Mutating a nanobody against an Alteromonas tRNA-modifying enzyme

The target was tRNA-uridine aminocarboxypropyltransferase from Alteromonas: MLKTSSRAYCSACHYPTATCVCSAVTQVHTSILVSILQDPSEQKHAKNTARLVPLIMPTTLIEVGIVADDFPSIRERISHGSNSVVLYPSAEAISLSPTNSQQQSIDHLIVLDGSWRKARKLWMNNPWLHQLPAIAITPEHQTRYRIRQAPDNNSLSTIEAIAHALHDIENIDEKPFMQVLEQLQLHWQGPQSERQEN

The starting nanobody, numbered sequentially along the chain, was: QVKLQQSGGGLVQPGGSLRLSCAASESISSDNDVGWYRQAPGNQRELVATIFWYGSTKYADSVKGRFTISRDNAKNTVYLQMNNLEPGDTAVYYCNLVKFLSEYSGSRYWGQGTQVTVSS

Predicted complex (target, then binder):
């Protein structure tokens, strides 16, 4: 007997009740807005982590699309914000630290959610992003923040990248983001366990 | 661990031309953005030109129409063609390569610097 389309879902996190992550959610309160341009291929991806971010930061905006006309609300936020930055490792991207923020009053973090190639396509197709300052996560930070060691798992998930970027911008505590991610990852248990990786 | 070896530069009269080269120790690929920066004495380092991994270019307003960035992936080399040079272009020029690690992160490498002097 299989569960049908009437399977119970959590009204808050929208995961099935059996894999609900709400018990791991602690909200983060900040004036910084997060906006996510999401490639359509990510929208239904079971391991997508961008959908967790609004649980932690309810002002987070996610828009699904490919080109500028698909992102009207994000573009509206940019026009009303004073200091938007995009998380993308372009040649112009800089590294921030919490102590460097006094001349940078960043109030809006823009993130591209997709596989490596889809994120690059979002960047190419949305030249309005190129007018914004860019920031990138340094290789040292990426190594320090890896949750587990795996042969193919050298990249950060979207929620991890957002947590690291917010920490670099305003010293925001990363733990609330990692706690939700860890709870979701427990539901993914497969042939590789945390015990084996440690 | 990418090494960038710069060449070119030197002394030139106003209105003259120079071509700067930057050779990379590893294959330049579609995973790299490359740029040129410059720093005059007493000033902050400033961006001059970028060529993105997808081929598009961007220039500082002060050099538009006079400078051209290009890359030759077969030679692992990036060039800056500098025409109609002005005394204000006098600076040490640095090439910069970003090797993408992921959609959120990249390693940044700098060349050793090349002096360009435009005598009045």
């Amino acid at each position: 007997m299989l569960k049908t389309s009437s399977r119970a879902y959590c009204s808050a996190c929208h995961y099935p009740t059996a894999t609900c992550v709400c018990s791991a959610v602690t909200q983060v309160h900040t004036s910084i807005l997060v906006s996510i341009l999401q490639d359509p291929s990510e929208q239904k991806h079971a391991k997508n982590t961008a959908r967790l971010v609004p649980l932690i930061m309810p002002t987070t905006l996610i828009e699904v699309g490919i080109v500028a006309d698909d992102f009207p609300s994000i573009r509206e936020r940019i026009s009303h914000g004073s200091n938007s930055v995009v998380l993308y490792p372009s040649a112009e991207a800089i590294s921030l630290s919490p102590t460097n923020s006094q001349q940078q009053s960043i109030d809006h973090l823009i993130v591209l959610d997709g596989s490596w190639r889809k994120a690059r396509k979002l960047w190419m197709n949305n030249p309005w992003l190129h007018q914004l300052p860019a920031i990138a996560i340094t290789p040292e930070h990426q190594t320090r923040y890896r949750i587990r060691q795996a042969p193919d798992n050298n990249s950060l998930s979207t929620i991890e990248a957002i947590a690291h970027a917010l920490h670099d911008i305003e010293n925001i505590d990363e733990k609330p983001f990692m706690q939700v991610l860890e709870q979701l990852q427990l539901h993914w248990q497969g042939p590789q366990s945390e015990r084996q990786e440690n | 661990q990418v090494k960038l070896q710069q060449s070119g530069g030197g002394l030139v009269q106003p209105g003259g031309s120079l071509r700067l080269s930057c050779a990379a120790s590893e294959s330049i690929s579609s995973d790299n953005d490359v740029g040129w920066y410059r720093q005059a004495p007493g000033n902050q380092r400033e961006l001059v030109a970028t060529i993105f991994w997808y081929g598009s270019t961007k220039y500082a307003d002060s050099v538009k129409g006079r400078f051209t960035i290009s890359r030759d992936n077969a030679k692992n080399t990036v060039y800056l063609q500098m025409n109609n040079l002005e005394p204000g272009d006098t600076a040490v020029y640095y090439c910069n390569l970003v090797k993408f690690l992921s959609e959120y992160s990249g390693s940044r490498y700098w060349g050793q610097g090349t002096q360009v002097t435009v005598s009045s």

Every structure and every effect on binding described here was computed, and none was measured.

Against the target, the K58R+E103P variant was predicted to perform better than the starting design. In CDR2, R58 kept the lysine's salt bridge to target E92 and also reached target H130, hydrogen bonding to its backbone, as suits arginine's broader set of donors. Nearby, binder T50 gained a hydrogen bond to E92. In CDR3, P103 lay against target W116 and A119 just as the glutamate had, but without bringing a charge to that nonpolar surface. Either mutation could have helped, and both entered the baseline.

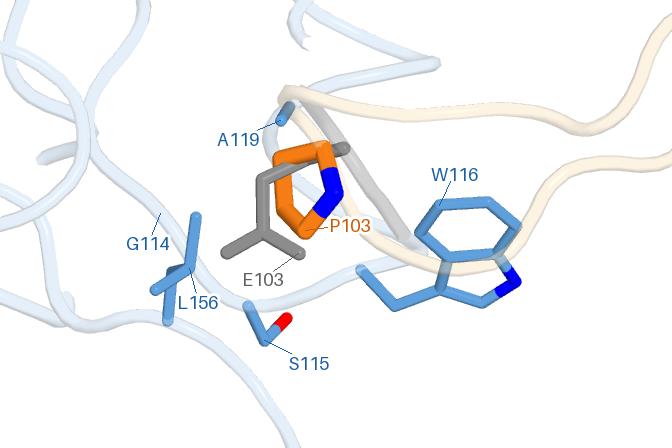
E103P with target S115, W116 and A119; old side chains are gray, new ones orange and target residues blue. Here and below, any dashes link polar atoms that lie close in one sampled model; the discussion ignores those that don't recur across predictions.

In the F100I+S102Y variant, the modelled hold on the target was weaker. F100 in CDR3 had rested against target P89 and W116, whereas the smaller isoleucine reached only P89. Y102 found target N154 and S155, beyond the serine's reach, but binder L101 lost contact with target P139. The tyrosine's new contacts apparently did not make up for those losses.

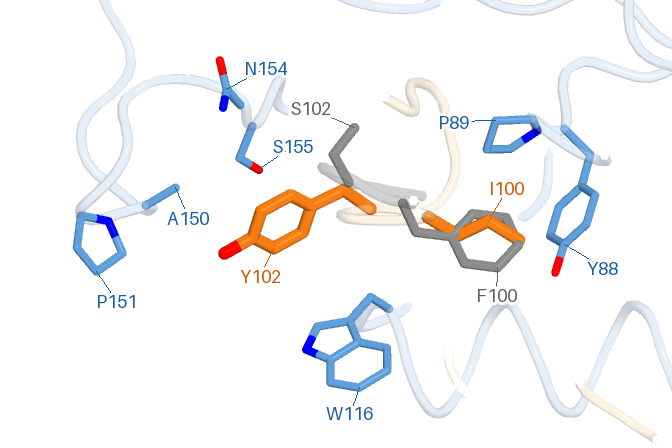
F100I+S102Y with target P89, W116, N154 and S155.

Our calculations indicated that R58F+S105R strongly disfavored complex formation, and they gave no reliable placement of the binder. Phenylalanine could supply neither the salt bridge to target E92 nor the hydrogen bond to H130. In CDR3, S105 had hydrogen bonded to target Q142 and the backbone of I137, at a spot where arginine may be too long. Either mutation could have been responsible.

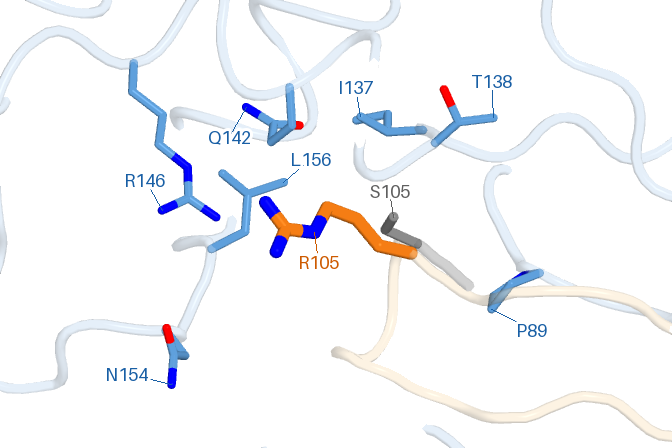
S105R with target I137, T138 and Q142.

The predicted interaction between the target and the G106V variant was essentially unaffected. The valine gave CDR3 a nonpolar contact with target P89, which the glycine had only grazed. Meanwhile CDR1 traded partners: binder D31 moved its salt bridge from target R120 to R117 and met W116, D33 took up R120, and the hydrogen bonds from S30 to R120 and D33 to target A91 disappeared. Gains and losses seem to have cancelled, and the baseline kept its glycine.

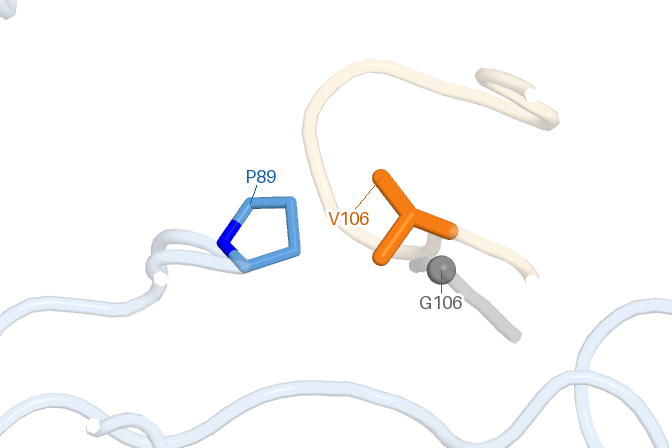
G106V with target P89.

Next came S102D+R108H, which appeared in the model to impair binding. D102 made new hydrogen bonds to target Q142 and the backbone of L156, and touched S155. However, R108 in CDR3 had donated hydrogen bonds to the backbone of target S90, A91 and A93, and the shorter histidine merely leaned on A91. Binder D33 also lost A91, and S105 lost its bond to target I137. Releasing the S90–A93 loop was a plausible cause, though the aspartate may have contributed.

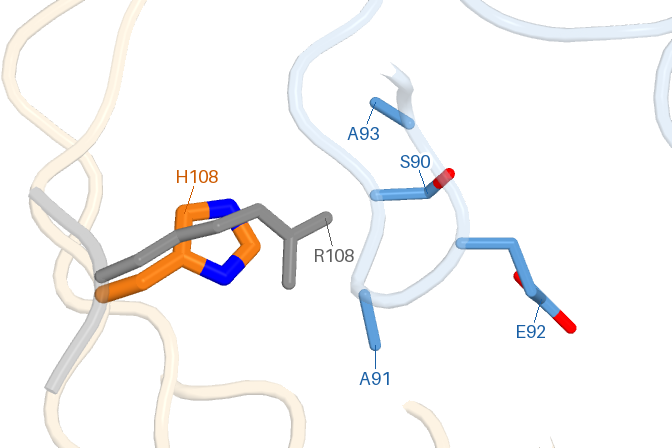
R108H with target S90, A91, E92 and A93.

S30A was, by prediction, probably a wash. This CDR1 residue had hydrogen bonded to target R120 through its own backbone, and the alanine made no lasting contact. Neither that bond nor the serine hydroxyl seems to have counted for much. The baseline stayed as it was.

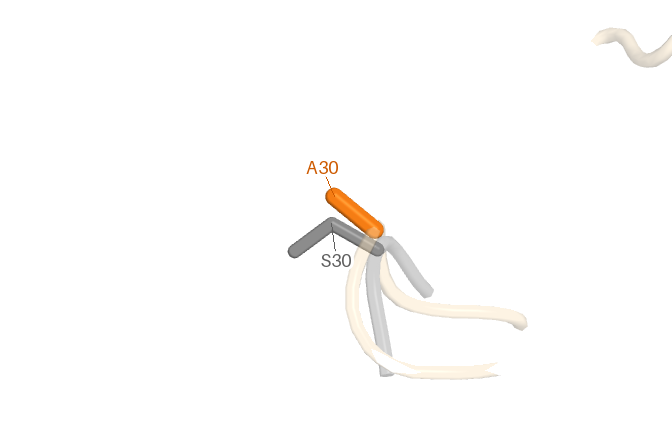
S30A, with no target residue near enough to be drawn.

The D31Q+P103H variant was predicted to outperform the baseline. Q31 gave up the CDR1 salt bridge to target R120 and only brushed that residue and W116. H103 retained the proline's contacts with target W116 and A119 and added a hydrogen bond to the backbone of target L112. A ring that can both cover nonpolar surface and donate a hydrogen bond makes histidine the more obvious explanation, but the mutations were not tested apart. Both were carried forward.

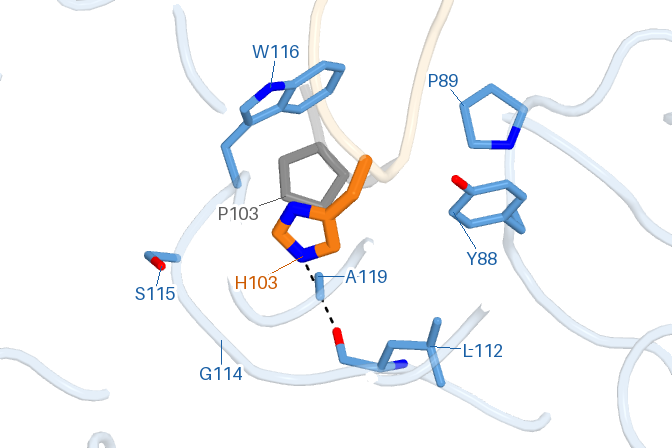
P103H with target L112, G114, W116 and A119.

With Y104D, the computed hold on the target was far weaker, and no dependable complex emerged. Y104 in CDR3 had sat among target L87, V111, T158 and A161, hydrogen bonding to T158 and the backbone of L112 while its main chain paired with that of I137. Aspartate would leave much of this largely hydrophobic pocket empty and bring a charge into it. That one mutation did so much damage marked the tyrosine as a likely anchor.

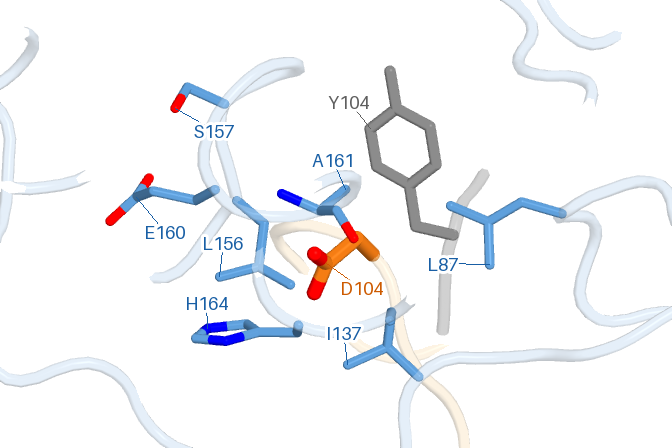
Y104D, laid onto the earlier design's pose, with target L87, I137, L156 and A161.

The calculations had F100D+R108L strongly disfavoring the complex, with the binder's position left uncertain. Aspartate removed the aromatic ring that had lain against target P89 and W116, and leucine had no side-chain donors for the backbone of target S90, A91 and A93. CDR3 thus presumably lost a nonpolar support and a polar one together.

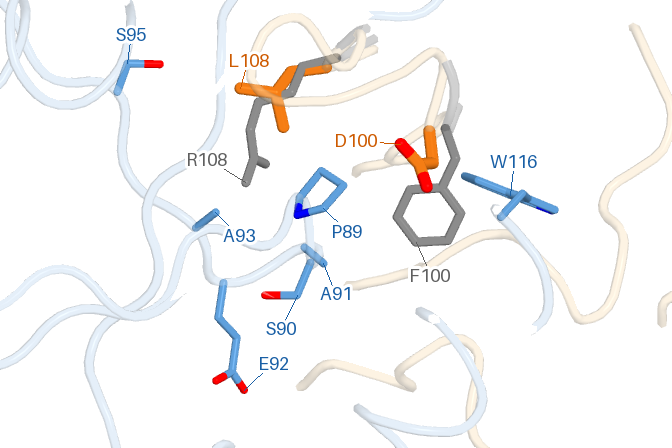
F100D+R108L, laid onto the earlier design's pose, with target P89, S90, A91, A93 and W116.

The modelled interaction suffered in the G35N+F52W variant. N35 in CDR1 came only marginally into contact with target A91, like the glycine before it. In CDR2, F52 had lain against target E92, but the tryptophan left it and just skimmed target W123. Binder D33 lost A91, and framework Y37 exchanged its hydrogen bond to A91 for plain contact with A91 and E92. Binder Q31 gained target W116, but the extra bulk seems to have unsettled the fit around the loop.

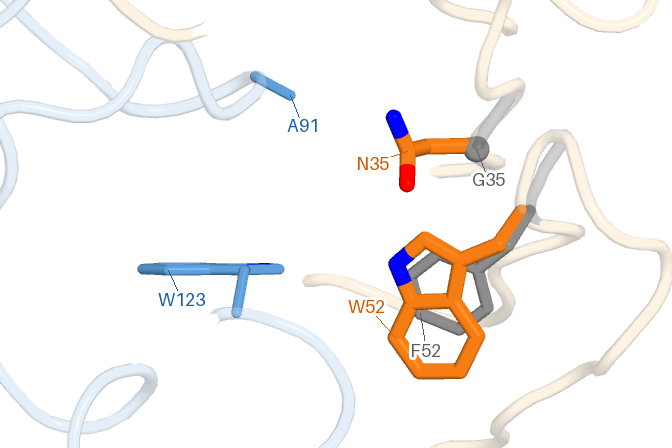
G35N+F52W, with the old binder laid onto the new pose, beside target A91 and W123.

Modelling T50N+Y104V suggested that it impaired binding. N50 in CDR2 lost the threonine's hydrogen bond and contact with target E92. V104 kept the main-chain pairing with target I137 and touched L87, L156 and A161, but no longer reached V111 or bonded to L112 and T158. Binder D33 and Y37 also lost their hydrogen bonds to target A91, with D33 turning to R120. The setback was milder than with Y104D, suggesting that the pocket accepts a small hydrophobic residue more readily than a charged one.

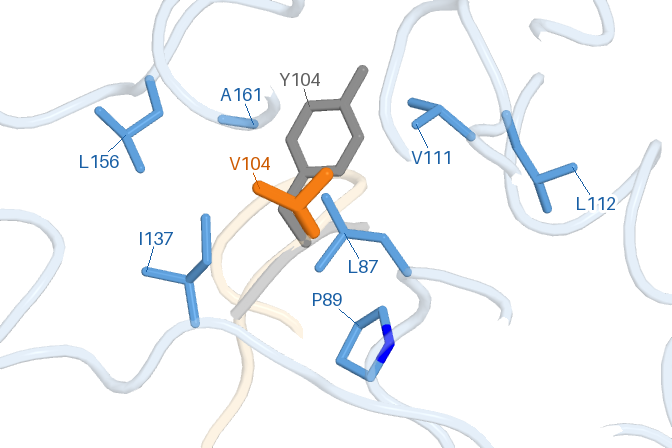
Y104V with target L87, V111, L112, I137, L156 and A161.

F100D on its own was a probable impairment in the model. The aspartate formed a salt bridge with target R120 but abandoned P89 and W116. New bonds from binder Q31 to R120 and H103 to target G114 accompanied the loss of S30's bond to R120. Covering the target's proline and tryptophan rings was apparently worth more than the ion pair. Since F100D+R108L had fared much worse, R108 evidently mattered too, at least once the phenylalanine was gone.

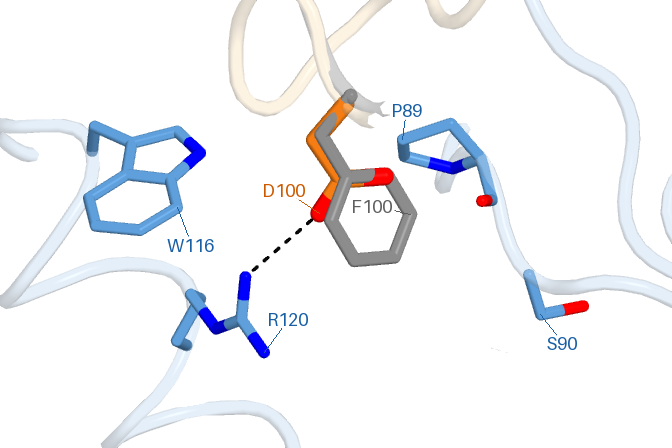
F100D with target P89, S90, W116 and R120.

Against the target, D33N+F100G was predicted to perform far worse than the baseline, and it yielded no trustworthy binding geometry. D33 in CDR1 had rested against target A91 and hydrogen bonded to its backbone, which asparagine might in principle still do. Glycine, though, left nothing to cover target P89 and W116 and probably loosened CDR3. That agreed with the other F100 replacements, although a cost from neutralizing D33 could not be excluded.

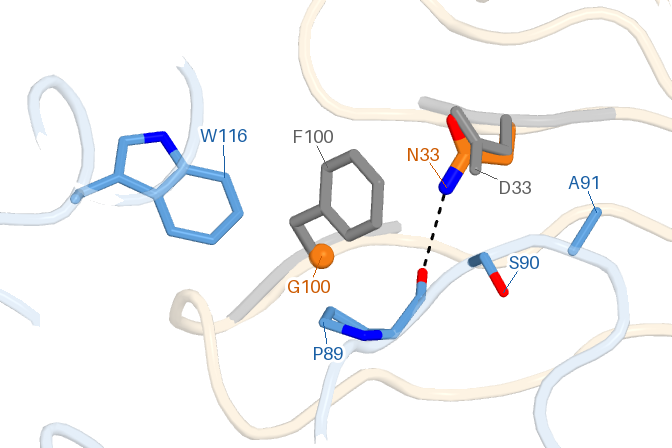
D33N+F100G with target P89, S90, A91 and W116.

In the T50Y variant, the predicted grip on the target was weaker. The tyrosine met target A91 but gave up the threonine's hydrogen bond and contact with E92. Binder D33 lost A91, Y37 gained contact with A91 and E92, and Q31 replaced S30 in bonding to target R120. As in the design containing T50N, both the E92 bond and D33's hold had gone, suggesting that threonine's particular shape and hydroxyl suited this spot.

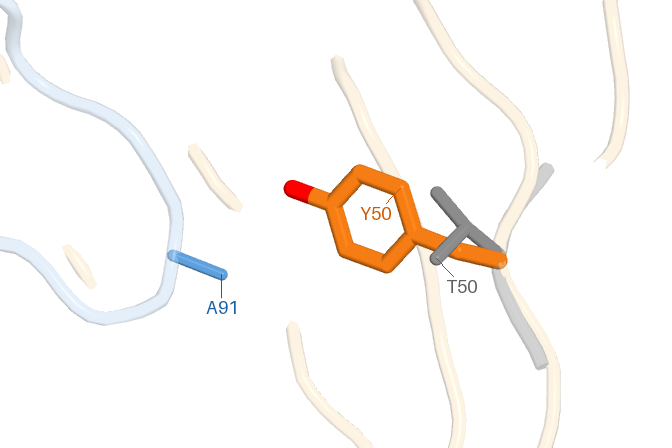
T50Y, with the old binder laid onto the new pose, beside target A91.

Our calculations found D33Y+W53G highly unfavorable to complex formation and could not settle on a pose. W53 in CDR2 had hydrogen bonded to target Y88 and lain against R120 and M124, none of which a glycine could reproduce. Tyrosine at position 33 also put a large ring where a short aspartate had fitted against target A91. A cavity, crowding or both could explain the result.

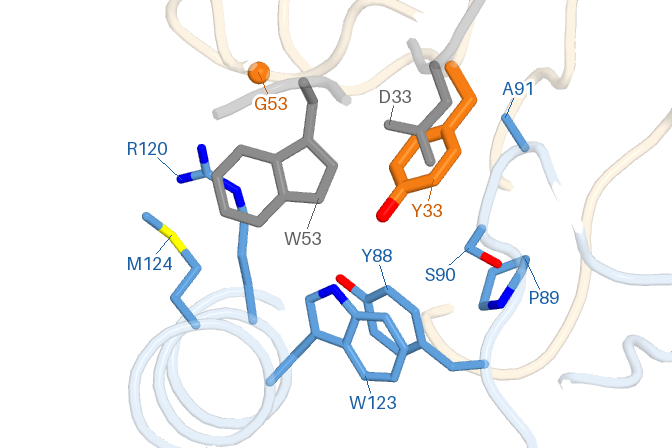
D33Y+W53G with target Y88, A91, R120 and M124.

The computed interaction suffered badly with Y54E+L101P, again without a credible placement. Y54 in CDR2 had hydrogen bonded to target W123 and covered W123 and M124, a hydrophobic helix surface poorly suited to glutamate. L101 had touched target P139, and proline would both shorten that side chain and constrain the CDR3 backbone. Their separate effects could not be resolved.

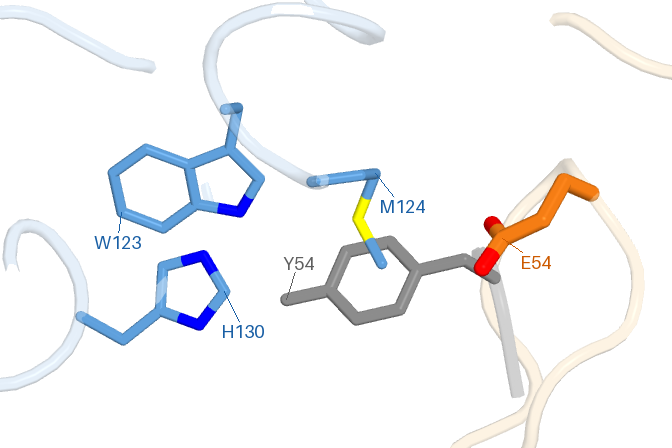
Y54E with target W123, M124 and H130.

When S107R was modelled, it appeared to enhance binding. The CDR3 serine had scarcely reached target P139, whereas the arginine lay against it, while binder R58 lost some contact with target H130. No new salt bridge appeared, so the gain may have come from the long side chain covering the proline. This mutation joined the baseline.

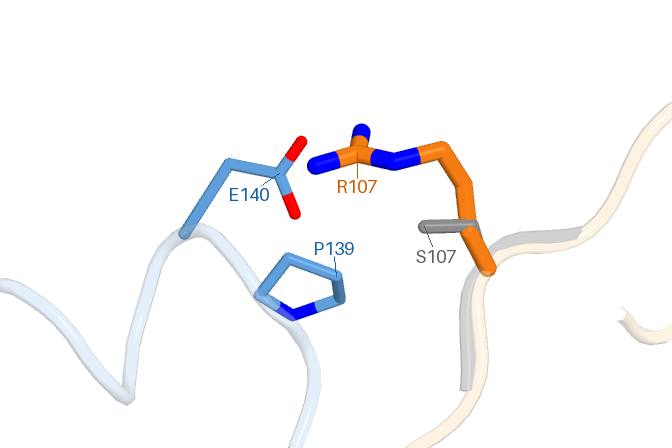
S107R with target P139 and E140.

The best design overall therefore carried D31Q+K58R+E103H+S107R. It was predicted to be far better than the starting nanobody, although confidence in its interface was only moderate.

Its sequence was: QVKLQQSGGGLVQPGGSLRLSCAASESISSQNDVGWYRQAPGNQRELVATIFWYGSTRYADSVKGRFTISRDNAKNTVYLQMNNLEPGDTAVYYCNLVKFLSHYSGRRYWGQGTQVTVSS

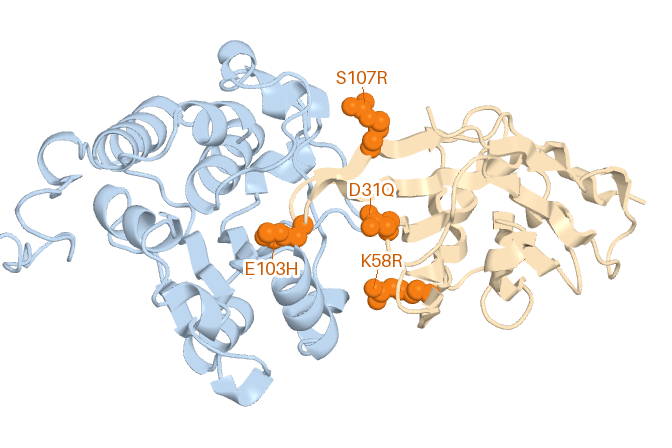
The final complex, with the target pale blue, the binder pale orange and side chains that differ from the start as orange spheres.

Taken together, the predictions favored a binder built around two CDR3 aromatics: Y104, filling the target's L87, V111, T158 and A161 pocket with its hydrogen bonds satisfied, and F100, covering target P89 and W116. Around them, the better designs had a histidine at binder position 103 bonding to the target's L112 backbone, and an arginine at 107 lying on target P139. The target's S90–A93 loop seemed to want well-placed polar partners, with binder R108, D33 and Y37 addressing its backbone and R58 and T50 addressing E92. Binder W53 and Y54 covered the helix bearing target R120, W123 and M124, though their importance, like that of L101 and a small polar residue at 105, was inferred only from paired mutations.

The predictions argued against shrinking or charging the binder's aromatic anchors, stripping the donors from R108, and adding bulk near target A91 and E92, as at binder position 50 and possibly 33, 35 and 52. Positions 30, 31 and 106 looked more forgiving. A salt bridge to target R120 appeared dispensable at binder position 31 and was no substitute for the ring at position 100.